# A nanobody against the nascent polypeptide-associated complex protein

Target, nascent polypeptide-associated complex protein (possibly one domain of it): MFGGGGMNPRKMQQMMEQMGIDVDELDATEVVISLDDGTEVVFSDPDVTKMDARGQETYQVLGDPVERDAADAIEAAPADDSDDTDDDDAIPQGDVDIVVQRASVPEDEAREALEAADGDLAAAIDHVDE

Starting nanobody, numbered sequentially like the target: EVQLVESGGGLVQPGGSLRLSCAASGFTLSSNHMSWVRQAPGKGLEWVSYILAFGDLKNYADSVKGRFTISRDNSKNTLYLQMNSLRAEDTASYYCARMDIPRYSFDVWGQGTLVTVSS

This is the structural model for those sequences.
Amino acid sequence: MFGGGGMNPRKMQQMMEQMGIDVDELDATEVVISLDDGTEVVFSDPDVTKMDARGQETYQVLGDPVERDAADAIEAAPADDSDDTDDDDAIPQGDVDIVVQRASVPEDEAREALEAADGDLAAAIDHVDE
Amino acid sequence: EVQLVESGGGLVQPGGSLRLSCAASGFTLSSNHMSWVRQAPGKGLEWVSYILAFGDLKNYADSVKGRFTISRDNSKNTLYLQMNSLRAEDTASYYCARMDIPRYSFDVWGQGTLVTVSS
């Protein structure tokens, strides 16, 4: 009777392989899904199963995801393409905060240094750290 | 509750056709890998066909390839098995089942529908 089934997981695995289904467990530490509205869905320590069936790969991700803005997740230096910024959008606050922290100066002094260095963080720090 | 209900079985002559239906409730068919499995009298379970989630990727056992077609209608949340050119050896109880691929198992089963192919 199928309710008491005659099929253990090893036999089922062999049948799936004969039917062209390959299953791999991935040892993932994180999965990030970046959405087109600038948010991210982040899975920490998820269970990830890769399936390859007839050349089509699919991934099943199980876990308790959290959503975050992509800007909150980025601490590495972003692209330094801020030189096309008009007068009303001169200096990102994150760069100002870095100069304040590294050079131990007030925010307005850090901002002036960044403006003088055309937004170049390393140059601004050098100017203040004399 | 999660439930699968098969229908469409019956008595048919060799060479005939039947279309089995499997109505799903409590979950979305298109987001799940689904199979048809059969059990001939006094025999073990035999995998017949599958259709994968998130697309129309399908496969069939060699014994039915070219004669059976699996499909689904997402608007009715219903899985189908079109069986053509039926043979006496196709006589079995037919079950639809939801696949749990990471556990190498079927986690939801219907009660089955009997297909008898006899002259």
């Amino acid at each position: 009777m199928f309710g008491g089934g005659g099929m253990n997981p090893r036999k089922m695995q062999q049948m799936m392989e004969q039917m062209g289904i390959d299953v791999d467990e991935l040892d993932a530490t994180e999965v990030v899904i970046s959405l087109d509205d600038g948010t991210e869905v982040v899975f920490s320590d998820p269970d990830v199963t890769k399936m390859d069936a007839r050349g089509q790969e699919t991934y099943q991700v199980l876990g308790d995801p959290v959503e975050r803005d992509a800007a909150d997740a980025i601490e590495a230096a972003p692209a330094d393409d801020s030189d096309d910024t008009d007068d009303d959008d001169a200096i990102p606050q994150g760069d100002v905060d870095i100069v304040v922290q590294r050079a131990s100066v007030p925010e307005d002094e850090a901002r002036e240094a960044l403006e003088a260095a055309d937004g170049d963080l390393a140059a601004a720090i050098d100017h203040v750290d004399e | 509750e999660v439930q699968l209900v098969e229908s469409g079985g019956g008595l048919v002559q060799p060479g005939g056709s039947l279309r089995l239906s499997c109505a799903a409730s409590g979950f979305t068919l298109s987001s799940n890998h689904m199979s048809w499995v059969r059990q001939a009298p006094g025999k073990g379970l035999e995998w017949v066909s599958y259709i994968l989630a998130f697309g129309d990727l399908k496969n069939y056992a060699d014994s039915v390839k070219g004669r059976f077609t699996i499909s689904r209608d997402n608007s009715k949340n219903t899985l189908y098995l079109q069986m053509n050119s039926l043979r006496a050896e196709d006589t079995a109880s037919y079950y639809c089942a939801r696949m749990d691929i990471p556990r190498y198992s079927f986690d939801v089963w219907g009660q089955g529908t009997l297909v008898t192919v006899s002259s």

All structures and effects here are computed, not measured, with each effect coming from a comparison of predicted interfaces.

## CDR2 and the target's strands

The first variant is L52V+L57F, both in the nanobody's CDR2. L52 rests on target M51, and L57 on target R54 and Q56. The pair is computed to be neutral, so the starting sequence remains the working design.

V52 meets target Q56 instead of M51, while F57 adds target A53. Nanobody H33 gains a hydrogen bond to target T58, but nanobody K58 loses its backbone hydrogen bond to target R54. The gains and losses may simply cancel.

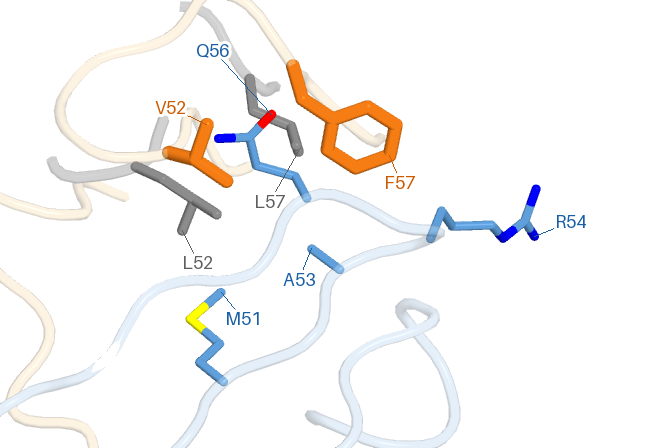
L52V+L57F near target M51, A53, R54 and Q56, with old side chains gray, new ones orange and target residues blue. Throughout, dashed lines are the polar contacts of just the one model drawn; only those that persist from model to model count as bonds in the text.

H33Y+Y50F+I101W alters all three CDRs. H33 grazes target M51, and I101 contacts target V23 and M51. Y50 lies against target M19 and I21 and hydrogen-bonds to the M19 backbone. The computed effect is negligible, and the variant is set aside.

Y33 hydrogen-bonds to target T58, and W101 spreads across the strands to T49, K50, T58, Y59 and Q60. F50 keeps its packing but has no hydroxyl to bond with, and nanobody L57 and K58 lose hold of target R54. Wider coverage apparently does no more than offset these losses.

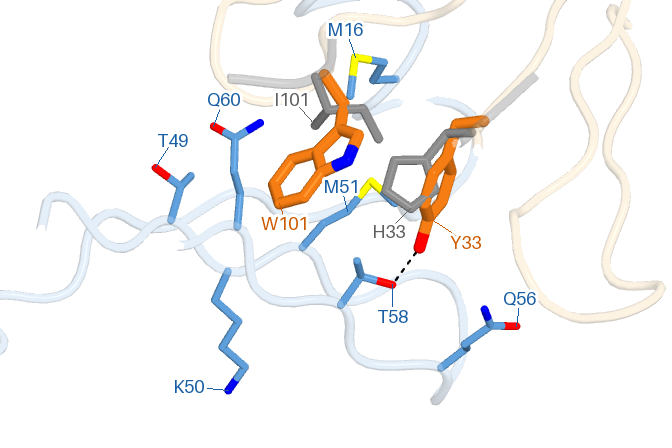
H33Y+I101W beside target T49, K50, M51, T58 and Q60.

## The helical patch and the R54 loop

Y50H+Y104N replaces two tyrosines: Y50, at target M19 and I21, and Y104 of CDR3, which covers target P9, M12, Q13, M16 and V23. This variant is computed to be unfavorable and is dropped.

The prediction gives no reliable placement, so new contacts cannot be read. Smaller, more polar side chains probably cover this methionine-rich surface less well, though either change could be responsible.

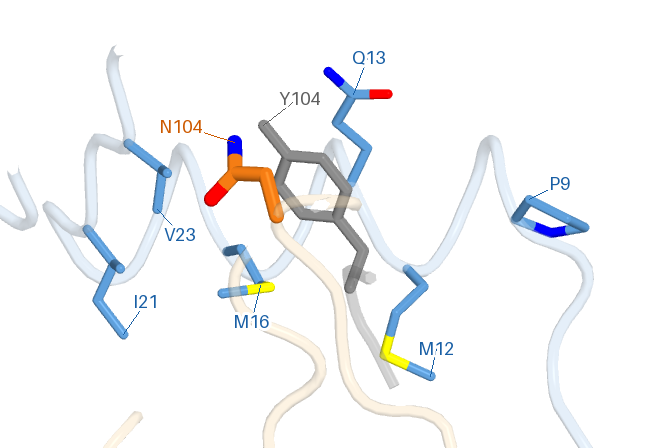
Y104N among target P9, M12, Q13, M16 and V23.

In L57I+K58Y+P102A, the original L57 touches target R54 and Q56, K58 bonds through its backbone to R54, and P102 sits on target T49 and Q60. The outcome is computed to be about even, leaving the working design as it is.

I57 adds target A53, while A102 only brushes the proline's former partners. Y58 keeps the hydrogen bond, as suits an interaction made by the main chain.

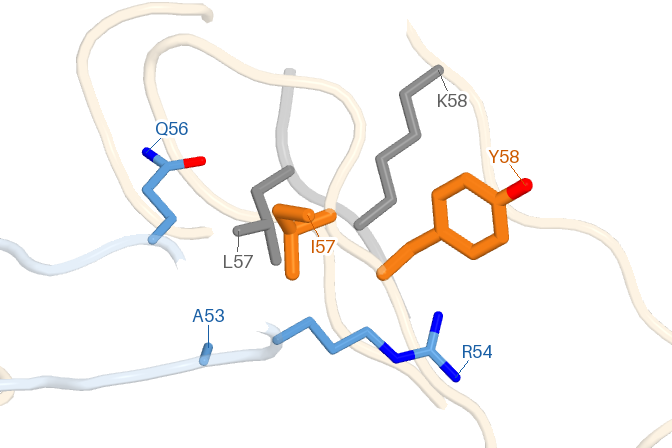
L57I+K58Y next to target A53, R54 and Q56.

L52I+L57I swaps two leucines for their isomer, at the contacts with target M51 (position 52) and target R54 and Q56 (position 57). The pair is computed to be favorable and becomes the working design.

I52 keeps target M51 and adds A53 and Q56, while I57 retains the leucine's partners. Nanobody H33 hydrogen-bonds to target T58, and the backbone of nanobody A53 to target Q56. Isoleucine branches closer to the backbone than leucine, which may seat CDR2 more snugly on the strands. L57I also appeared in a neutral variant, hinting that position 52 matters, but neither change is isolated.

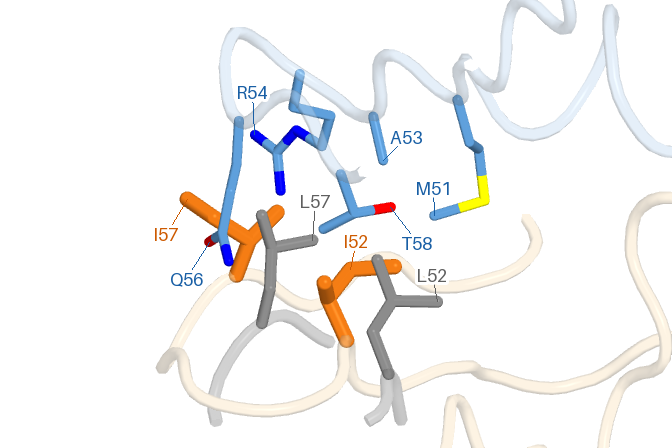
L52I+L57I against target M51, A53, R54, Q56 and T58.

## Side chains around the target's methionines

Y50V+I57G+F106A trims three side chains. Y50 now touches target A53 as well as M19 and I21, I57 lies along target R54 and Q56, and F106 meets target M12. Computed to be unfavorable, the variant is not kept.

Its position on the target is uncertain. Removing nonpolar bulk at separate sites plausibly leaves too little surface in contact.

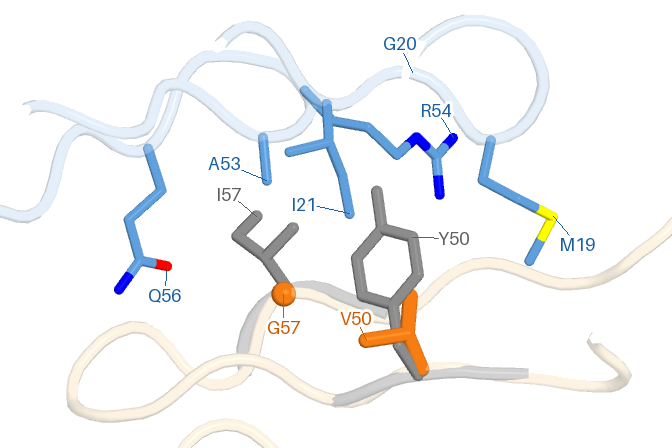
Y50V+I57G laid onto the earlier design's pose, near target M19, I21, A53, R54 and Q56.

Next comes I52P+Y104L+S105G. I52 contacts target M51, A53 and Q56, Y104 covers target M12, Q13, M16 and V23, and S105 skims target M12. The combination is computed to be strongly unfavorable and is discarded.

No dependable complex emerges. Proline may distort CDR2, leucine lacks tyrosine's broad face, and glycine may loosen CDR3, but their shares cannot be separated.

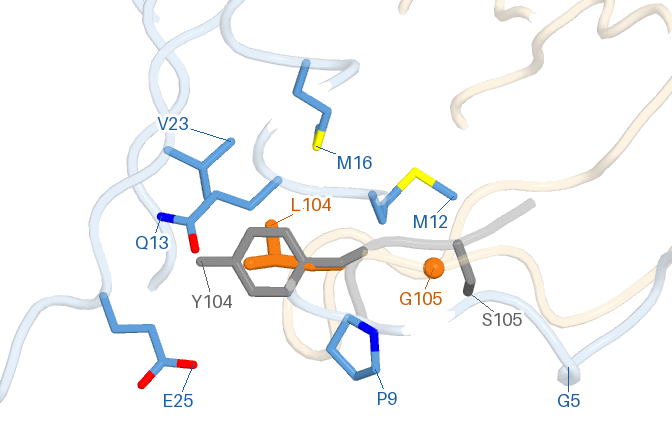
Y104L+S105G beside target P9, M12, Q13, M16 and V23.

I57L+K58I+S105D restores the leucine facing target R54 and Q56, replaces the lysine whose backbone bonds to R54, and puts a charge where serine grazes target M12. The result is computed to be unfavorable, and the working design stands.

With the docking unresolved, contacts offer no explanation. Position 58 has already accepted tyrosine, so the suspects are perhaps the reversal at 57 and an aspartate near a nonpolar methionine.

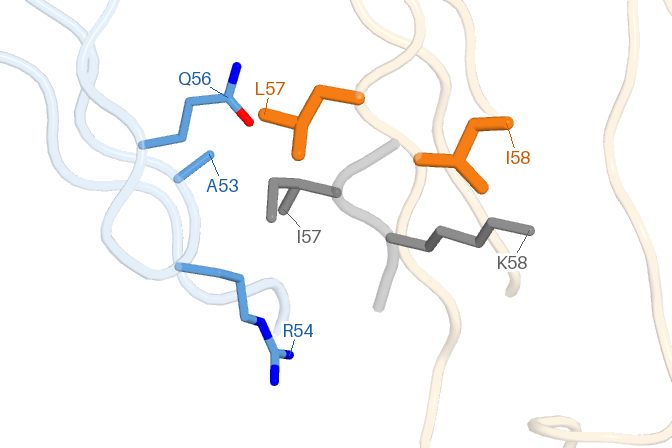
I57L+K58I by target A53, R54 and Q56.

## The M19 backbone and neighboring contacts

Y50M+N59Q changes two residues that hydrogen-bond to the backbone of target M19, with N59 also leaning on target R54. This pair is computed to be unfavorable and goes no further.

The model cannot place it with confidence. Methionine lacks the ring and hydroxyl, and the longer glutamine may overshoot, so both bonds could be lost.

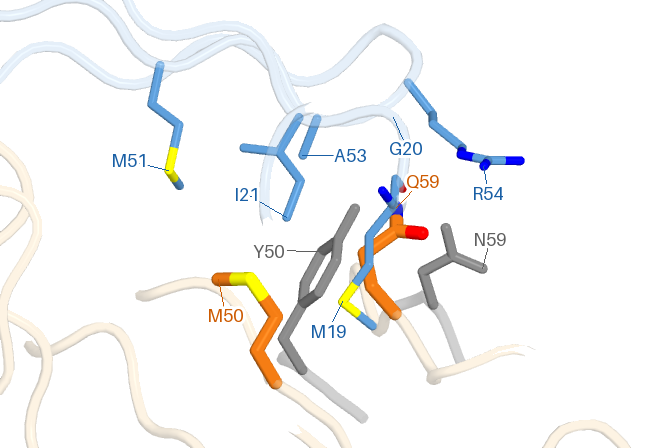
Y50M+N59Q around target M19, I21, A53 and R54.

Y50I+Y104F takes the ring from target M19, I21 and A53, and the hydroxyl from the residue covering target M12, Q13, M16 and V23. The variant is computed to be unfavorable and is left behind.

No trustworthy geometry is available. Phenylalanine is the milder replacement, so the missing ring at 50 is a plausible cause, although the hydroxyl of Y104 may also count.

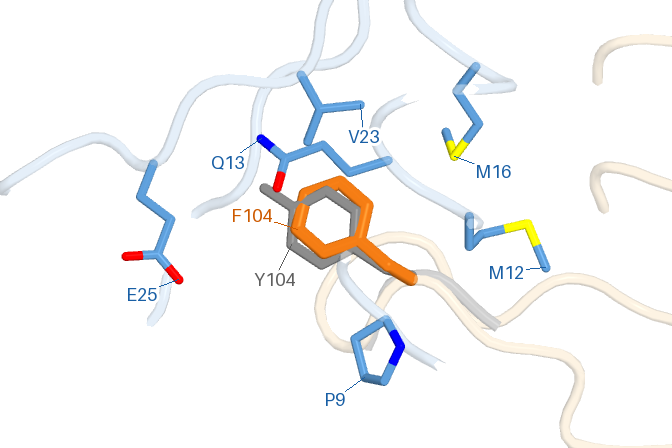
Y104F facing target M12, Q13, M16 and V23.

In H33N+Y50K, the histidine being replaced touches target M51 and hydrogen-bonds to target T58, while the tyrosine sits at target M19, I21 and A53. The computed effect is strongly unfavorable, and the working design is unchanged.

The arrangement of the complex is unclear. Burying lysine's charge among nonpolar residues would be costly, and asparagine may be too short to stand in for histidine.

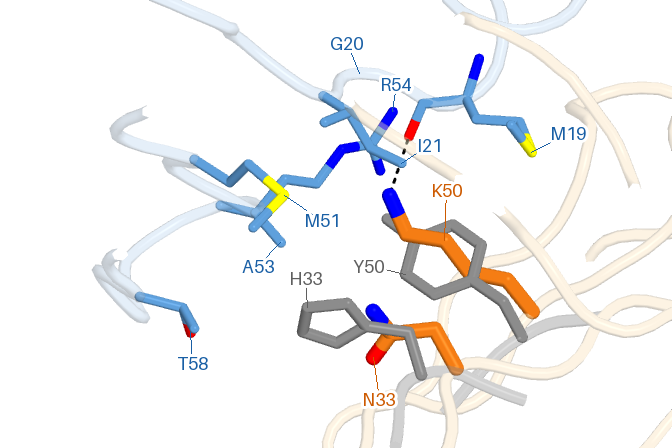
H33N+Y50K near target M19, I21, M51, A53 and T58.

Y50H+G55E pairs histidine at the target M19 site with glutamate in place of a CDR2 glycine that only just reaches target Q56. It is computed to be highly unfavorable and is rejected.

Again no pose is convincing. Both variants containing H50 lose ground, suggesting that a small polar ring is a poor substitute for tyrosine, though the new charge may contribute.

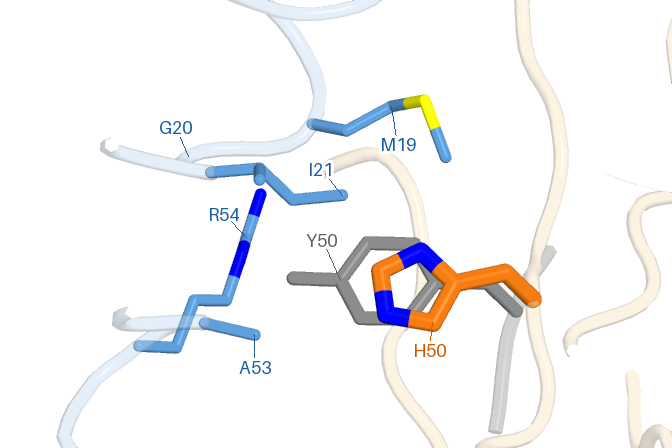
Y50H with target M19, G20, I21, A53 and R54.

H33F+N59D alters the hydrogen-bonding partners of target T58 and of the target M19 backbone, respectively. These changes are computed to be unfavorable and are not carried forward.

The predicted placement is too doubtful to show contacts. Phenylalanine cannot hydrogen-bond as histidine and tyrosine do here, and aspartate cannot donate to a backbone carbonyl, so either loss could explain the result.

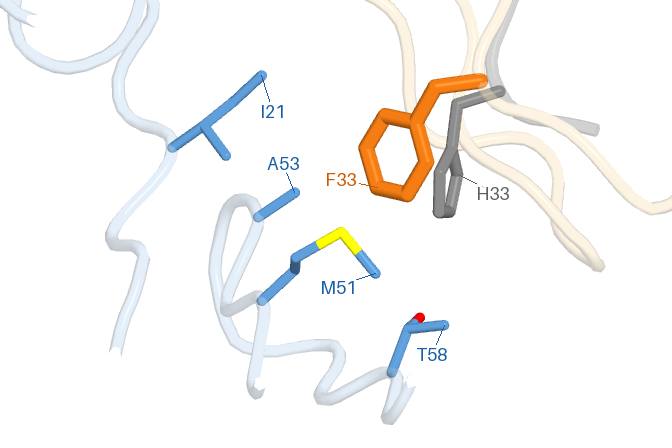
H33F beside target I21, M51, A53 and T58.

## The rim and center of the interface

G55T+K58T+I101P changes the glycine skirting target Q56, the lysine backbone-bonded to target R54, and the CDR3 isoleucine on target V23 and M51. Together they are computed to be favorable, and all three enter the working design.

Nanobody T55 now rests on target Q56, nanobody T58 preserves the backbone bond, and P101 keeps target M51 but not V23. I52 loses target M51, and nanobody A53 its bond to target Q56. These contacts do not readily explain the gain. One possibility is that consecutive prolines at 101 and 102 stiffen CDR3 in a suitable shape.

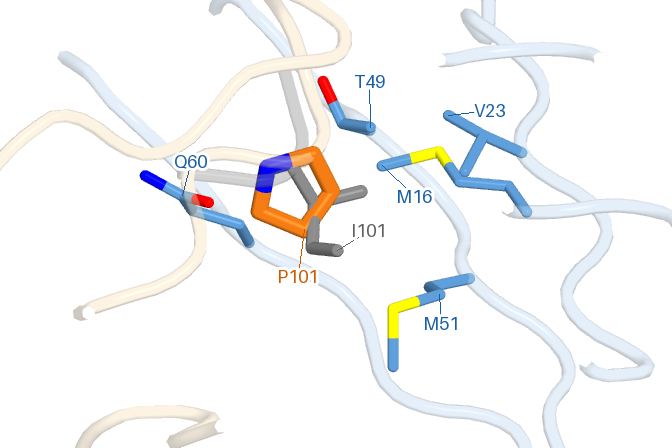
I101P near target M16, V23, T49, M51 and Q60.

S35I+M99F enlarges a CDR1 serine with no steady target contact and a CDR3 methionine that lightly touches target I21 and M51. The pair is computed to be favorable and is adopted.

I35 reaches target M19, and F99 spans target M16, V23 and M51, bridging helix and strands. Nanobody W47 trades target M12, M16 and I21 for Q18, while Y95 gains target F2 and P102 gains target L62. The new side chains probably fill underused nonpolar space, though the credit cannot be divided between them.

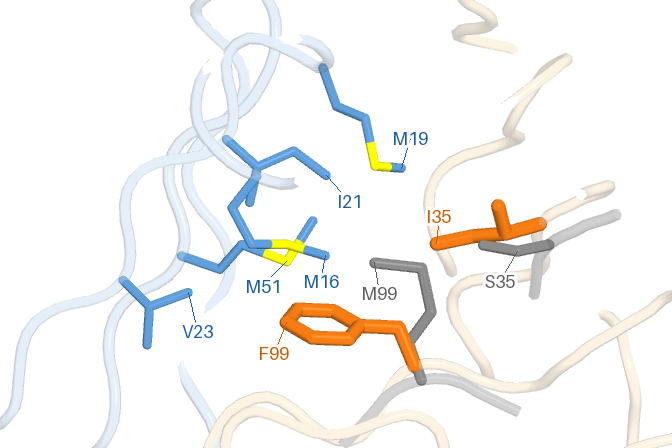
S35I+M99F among target M16, M19, I21, V23 and M51.

## The assembled interface

The best design overall carries S35I+L52I+G55T+L57I+K58T+M99F+I101P. Relative to the start it is computed to be strongly favorable, and its interface is predicted with moderate confidence.

Final nanobody: EVQLVESGGGLVQPGGSLRLSCAASGFTLSSNHMIWVRQAPGKGLEWVSYIIAFTDITNYADSVKGRFTISRDNSKNTLYLQMNSLRAEDTASYYCARFDPPRYSFDVWGQGTLVTVSS

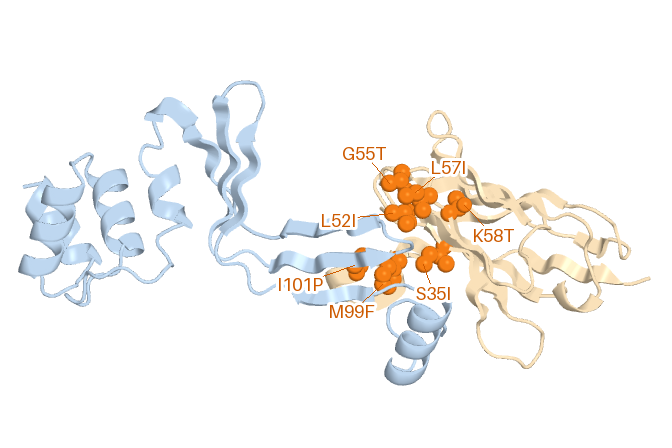
The final complex, with the target pale blue, the nanobody pale orange and the changed side chains as orange spheres.

The predictions favor broad nonpolar coverage of the target's helical M12, M15, M16 and M19, supplied by nanobody I35, W47, Y50, F99, Y104 and F106. Framework L45, Y95 and W109 cover the target's N-terminal F2 and M7. On the strands and the R54 loop, they favor compact, β-branched side chains at nanobody 52, 55 and 57, along with prolines at 101 and 102.

Polar anchors complete the modelled fit: nanobody Y50 and N59 bond to the target M19 backbone, H33 to target T58, and Y104 to target Q13. Nanobody position 58 bonds to target R54 through its main chain and accepts varied side chains.

The predictions argue against giving up the six-membered ring at nanobody 50, replacing Y104, removing hydrogen-bond donors at 33 and 59, or placing charge beside the target's methionines. Because every variant combines several changes, each of these preferences is an inference.